Designing a minibinder against a Uma2 family endonuclease

A phenylalanine sits on a helix of our target, a Uma2 family endonuclease from Bacillaceae, offering an aromatic ring right next to a charged glutamate. Nearby strands and loops complete the site.

Target sequence: MPMPEKGQPFTYAQYMMLDEDVRYEVIDGQVFNMSPAPTPKHQAVQRELLVEFATYLRGKECTVFGAPIDVCLADRDDPEQIREWVEPDLVVVCDKNKMALHHKLYLIIEDRCA

Starting binder, 66 residues: PPPTIPAADVARIARRVLRRVLGPGRVVPPSPSRTTVRLGDDGRDEPPLPPDDERVTAAVITIRER

Co-folded model of the target and the binder:
Amino acid sequence: MPMPEKGQPFTYAQYMMLDEDVRYEVIDGQVFNMSPAPTPKHQAVQRELLVEFATYLRGKECTVFGAPIDVCLADRDDPEQIREWVEPDLVVVCDKNKMALHHKLYLIIEDRCA
Amino acid sequence: PPPTIPAADVARIARRVLRRVLGPGRVVPPSPSRTTVRLGDDGRDEPPLPPDDERVTAAVITIRER
């Protein structure tokens, strides 16, 4: 599995160019690999979360997405400058302006203040 | 201003699902924009829900299987 090293790609733009079955998170400069395949228990929880959130959100101004989905931790849609992203199982998004599309859907979520 | 959702509702829904699907378990409460859901019991009490008046524009949920 390709892993970032010193002098290797650490931007979201470079991550988007990798093979689709290569998935990892980058948080605070640290790389976290994704598990190979989710267990049936993981999948059952994910399914029920998606159903419950989709039901709750029907008719409201927020929406929900299930994995696979990239969530970039940034304040603007500039993949060449994005250094942090997560690969959650499910994301609720209320501000549709945080959705971007190039080759695949991804979200831009501003970090909380420290 | 962008739309928001109560953080407590996100946590409530997630806990309801986990209890229904798995029985009692541990759920890390959502931060304003991030939540980790853990499968299994690590011997700690369930964390308090976020304040009822706290709202977020997005919430992410990651399931951990420890």

All structures and outcomes here are computed predictions, and none has been checked by experiment.

That phenylalanine is Phe53. The binder's helix lies against the target helix bearing it, while the binder's third strand pairs with the target's Asp89 to Val92. Each variant is made from, and compared with, the parent, meaning the best design so far.

Does the A59W, T62Y, I63Q variant retain, exceed or fall short of the parent's binding?

Result: It is predicted to fall short. On the binder's third strand, Trp59 gains packing against target Val92, and Tyr62 hydrogen-bonds to target Glu25. Gln63 bonds to target His42 but brings a polar amide against Val45 and Leu49, where isoleucine fitted. That mismatch may outweigh the gains.

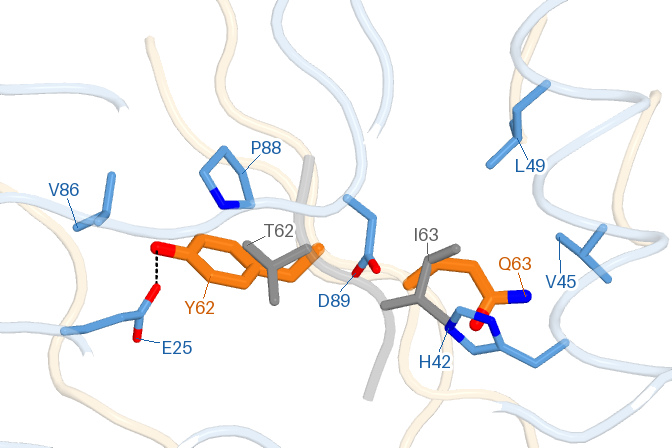
I63Q and T62Y near target Glu25, His42 and Val45, with old side chains gray, new ones orange and target residues blue. Each close-up shows one of several predicted models, with close polar atoms joined by dashes; the text counts only contacts that most of the models share.

Suppose we can afford only variants that improve binding. Does L22G with A59E and T62N qualify?

Result: It doesn't; predicted binding is flat. Glycine in the binder's loop largely gives up leucine's contact with target Lys41 and Val45. Glu59 keeps the backbone bond to target Val92, and Asn62, like threonine, only grazes the surface.

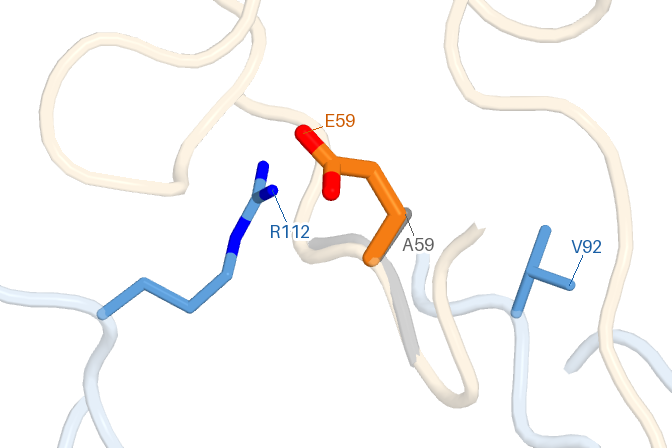
A59E with target Val92 and Arg112.

What is the binding outcome of V10W, I13V and I61H?

Result: A large predicted reduction. In the parent, Val10 and Ile13 on the helix and Ile61 on the strand all meet target Phe53. The variant cannot be placed reliably, so we can only infer that changing size and polarity disrupts this hydrophobic cluster.

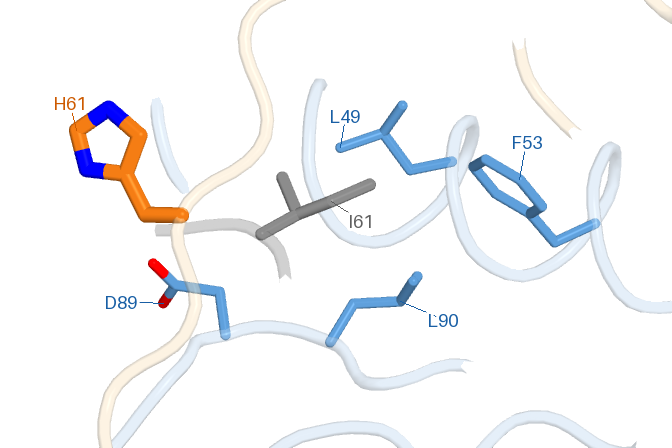
I61H, overlaid on the parent's pose, with target Leu49, Phe53 and Leu90.

Is the V10Q, I61A, E65D variant a poorer binder than the parent?

Result: Yes, far poorer by prediction. Again no trustworthy pose emerges. Alanine probably leaves a gap where binder Ile61 met target Phe53 and Leu90, though polar Gln10, or a shorter reach from position 65 to target Thr39, may contribute.

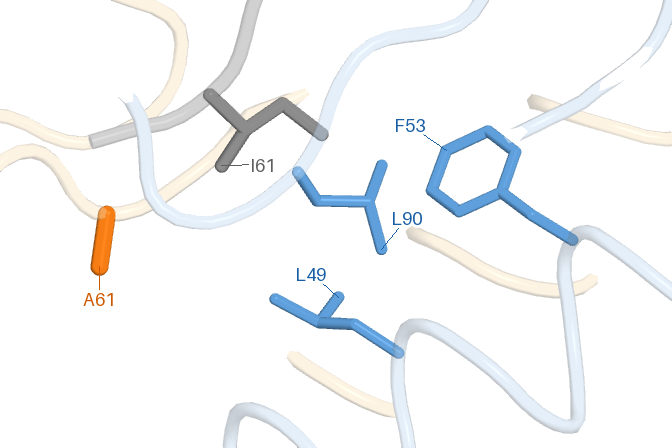
I61A, overlaid on the parent's pose, with target Leu49, Phe53 and Leu90.

Do V17N, A59W and I63H leave binding level with, above or below the parent's?

Result: Far below, in the model. Binder Val17 and Ile63 both rested against target Leu49. Asn17 now puts an amide there, and His63 loses Leu49 and Gln46. Both form new hydrogen bonds, which apparently cannot replace hydrophobic burial.

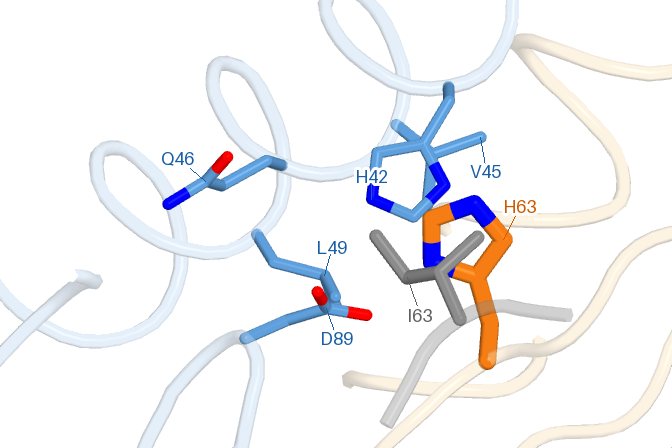
I63H with target His42, Val45, Leu49 and Asp89.

If only stronger binders make the budget, does V10M with V21N and V60E qualify?

Result: It doesn't; computed binding is about level. Binder Met10, still hydrophobic, keeps target Phe53 and reaches Val92, while Glu60 still lies against target Pro88 and Val91. Asn21 lets go of target Val45, but binder Leu39 picks it up, perhaps compensating.

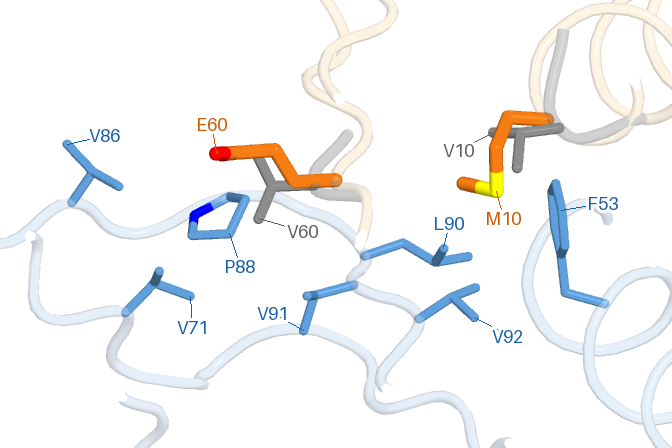
V60E and V10M with target Phe53, Pro88, Val91 and Val92.

What happens to binding with D9I, V10K and A59Y?

Result: A predicted reduction. Binder Ile9 cannot make aspartate's hydrogen bond to target Tyr56, and Lys10 brings a charge beside target Phe53. Binder Arg20 also loses its salt bridge to target Glu48. Tyr59's added packing against target Val92 seems too little to offset these changes.

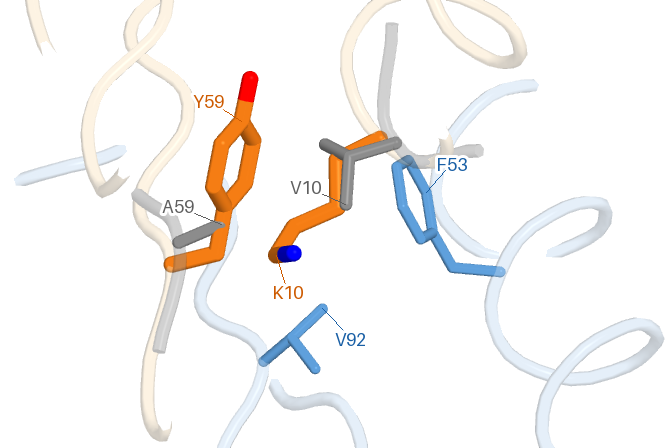
A59Y and V10K with target Phe53 and Val92.

Is the L18V, L39I, E65R variant weaker than the parent?

Result: No, it is modelled as equivalent. Ile39, on the binder's second strand, gains contact with target His42, while Arg65 loses that contact and glutamate's hydrogen bond to target Thr39. These effects may cancel. Binder position 18 stays peripheral.

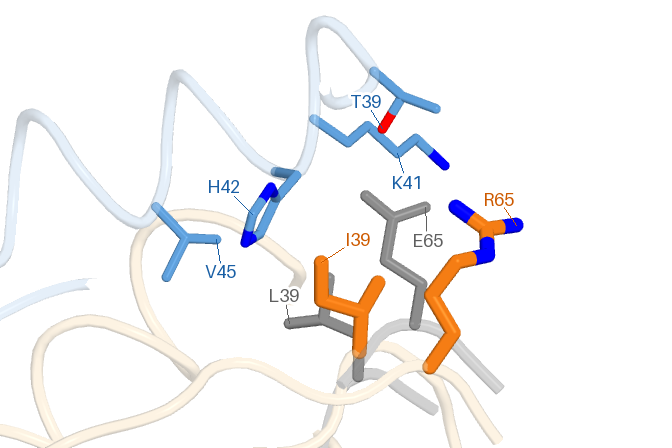
L39I and E65R with target Thr39, Lys41 and His42.

Does the V56I, A58V, T62S variant match, beat or trail the parent?

Result: It trails by far in predicted binding. These modest substitutions rearrange the modelled complex. Binder position 56 moves from near target Cys94 to His42, position 58 leaves Ile109 for Leu90, and position 62 ends up near Cys94, as though the strand has turned around. Perhaps the original fit has no room for the added bulk.

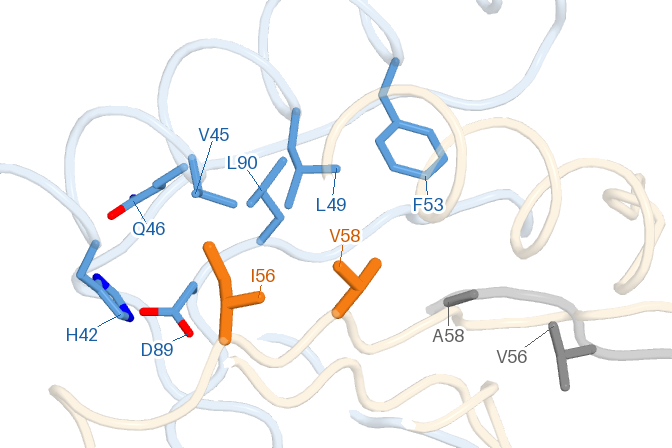
A58V and V56I, with the parent overlaid on the new pose, near target His42, Val45 and Leu90.

With a budget for improvements alone, does R20Q with L39T and I61R qualify?

Result: It doesn't; predicted binding drops steeply. The pose is too uncertain to read. Chemically, Gln20 cannot keep arginine's salt bridges to target Glu48 and Glu52, and Arg61 would push a charge against target Phe53 and Leu90. Either could be costly.

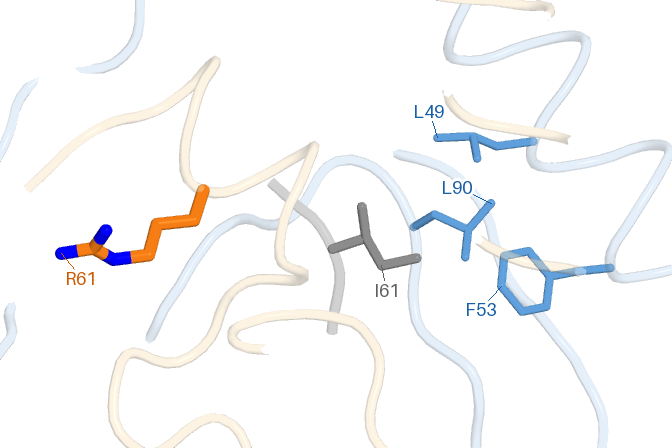
I61R, overlaid on the parent's pose, with target Leu49, Phe53 and Leu90.

What is the binding outcome of L22E, S31T and S33T?

Result: A predicted improvement. Binder Glu22 trades leucine's packing for a salt bridge with target Lys41. On the first strand, where serine had no steady partner, Thr31 touches and hydrogen-bonds to target Asp111. Thr33 only skims that loop, while binder Leu39 settles against target His42 and Val45. The polar pairings plausibly help, and all three substitutions pass into the new parent.

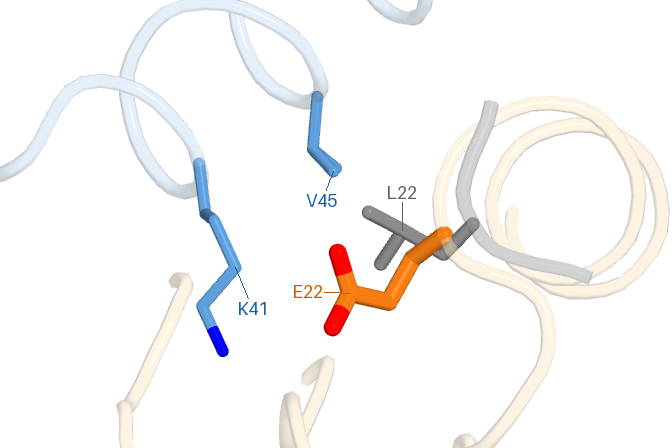
L22E with target Lys41 and Val45.

Is the P3I, I61M, I63R variant a poorer binder than this parent?

Result: Yes, it is predicted to be poorer. Binder Ile3 and Met61 preserve their predecessors' contacts. Arg63 bonds to target His42 but abandons packing against Val45, Gln46 and Leu49, making it the likeliest cause. The recently gained salt bridge to Lys41 and Thr31's hydrogen bond also disappear.

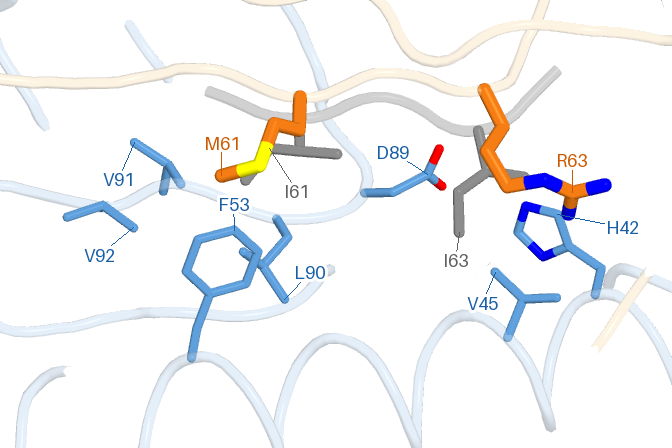
I61M and I63R with target His42, Val45, Phe53 and Leu90.

Does the P30E, L39I, V60A variant retain, exceed or fall short of the parent's binding?

Result: It is predicted to exceed it. Binder Ala60 keeps target Pro88 but releases Val71 and Val91, Ile39 keeps target Lys41 and His42, and Glu30 merely brushes target Ala114. Binder Glu22 swaps its salt bridge for a backbone hydrogen bond. These contacts do not readily explain the gain. The variant becomes the parent.

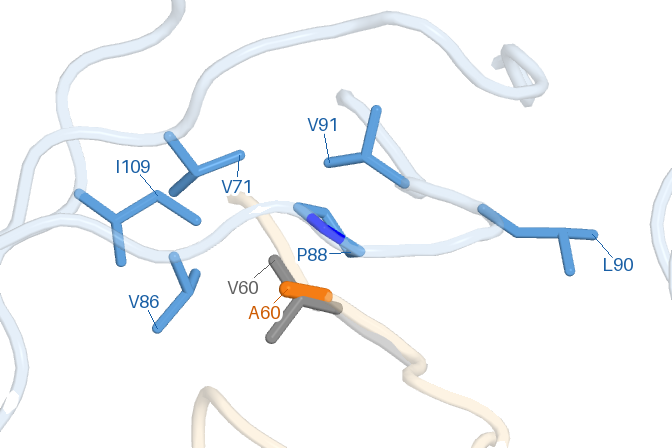
V60A with target Val71, Pro88 and Val91.

If we pay only for better binding, does A14V with E22D and T62R qualify?

Result: It doesn't; expected binding is flat. Binder Val14 fills in against target Leu49 and Phe53, which alanine hardly reached, and Asp22 and Arg62 form salt bridges with target Lys41 and Glu25, respectively. Exposed charge pairs compete with water, which may limit their worth.

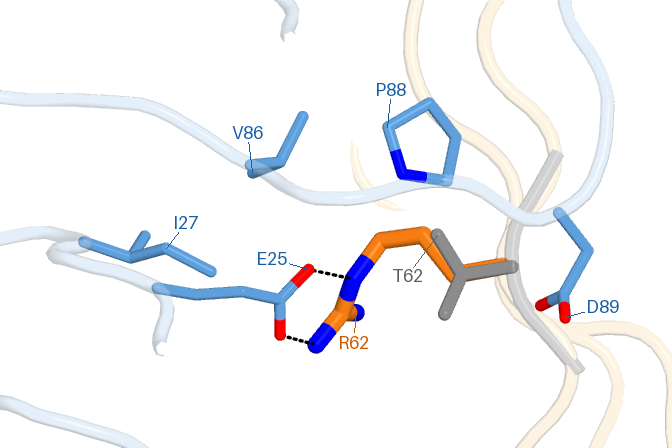
T62R with target Glu25, Val86 and Pro88.

What do I13L, V56E and E65D do to binding?

Result: No meaningful shift is predicted. Binder Leu13 covers target Glu52, Phe53 and Tyr56 as isoleucine did. Glu56 gains a salt bridge to target Arg112, while the shorter Asp65 loses the bond to target Thr39, possibly an even trade.

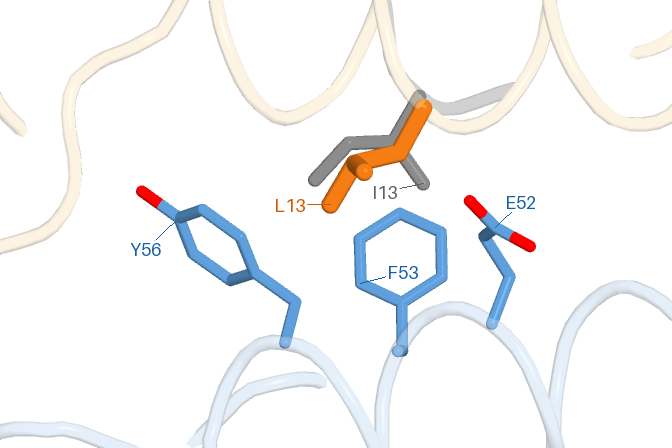
I13L with target Glu52, Phe53 and Tyr56.

Does the A14V, V17L, T31V variant bind less well than the parent?

Result: Yes, according to the prediction. Valine resembles threonine in shape but lacks its hydroxyl, so binder position 31 loses the hydrogen bond to target Asp111. On the helix, Val14 reaches target Phe53, but Leu17 loses target Glu52. Either loss could matter.

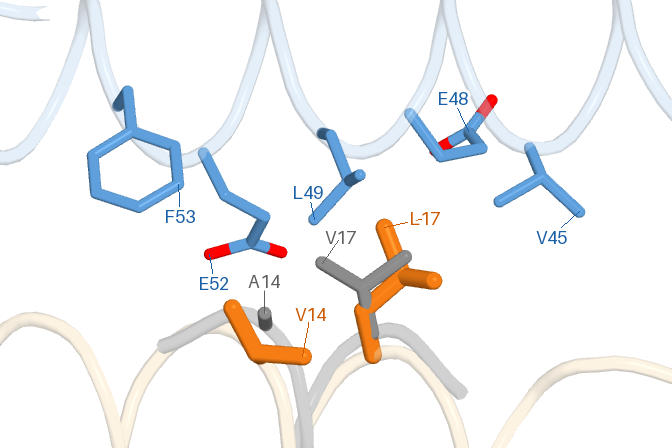
V17L and A14V with target Glu48, Leu49, Glu52 and Phe53.

Do E22L, T62R and E65R keep, raise or lower binding?

Result: They lower predicted binding greatly. Binder Leu22 packs against target Lys41 and Val45 without glutamate's hydrogen bond, Arg65 leaves target Thr39, and Thr31's bond to target Asp111 goes too. Arg62 again pairs with target Glu25. Each new residue has appeared before without obvious harm, so the combination may be responsible.

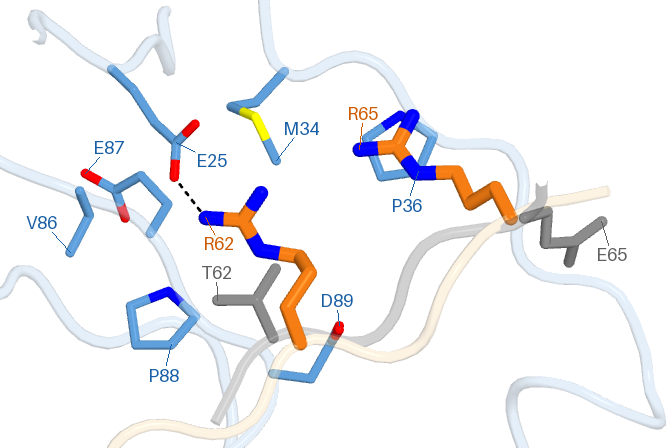
E65R and T62R with target Glu25, Pro88 and Asp89.

The best design overall carries L22E, P30E, S31T, S33T, L39I and V60A. It has a confidently modelled interface and is predicted to bind far better than the start.

Final sequence: PPPTIPAADVARIARRVLRRVEGPGRVVPETPTRTTVRIGDDGRDEPPLPPDDERVTAAAITIRER

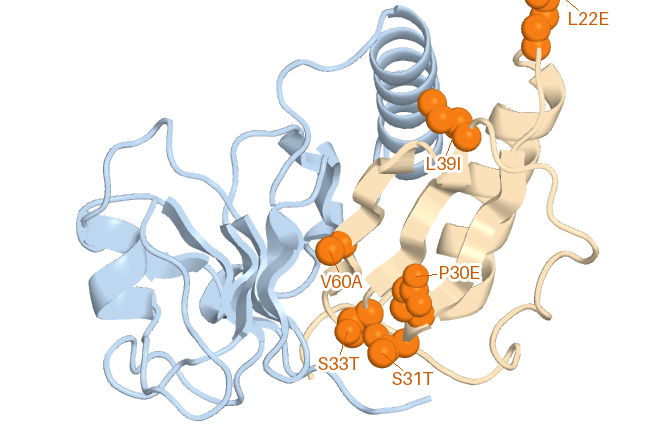
The final complex, with the target pale blue, the binder pale orange and side chains changed from the start as orange spheres.

So what does this target want? The predictions favor a hydrophobic center: binder Val10, Ile13 and Ile61 around target Phe53, and binder Val17 and Ile63 against target Leu49, supported by the third strand's backbone pairing. Methionine at binder position 10 and leucine at 13 appear tolerated. Around that center they favor polar partners: binder Arg20 for target Glu48 and Glu52, an acidic residue at 22 for Lys41, Thr31 for Asp111 and, less decisively, Glu65 for Thr39.

They argue against polar or charged residues at binder positions 61 and 63, against shrinking 61 and, tentatively, against enlarging 56 and 58 together. Since the substitutions come in groups, these assignments remain inferences, but no added hydrogen bond here rescues a variant that makes the hydrophobic center polar.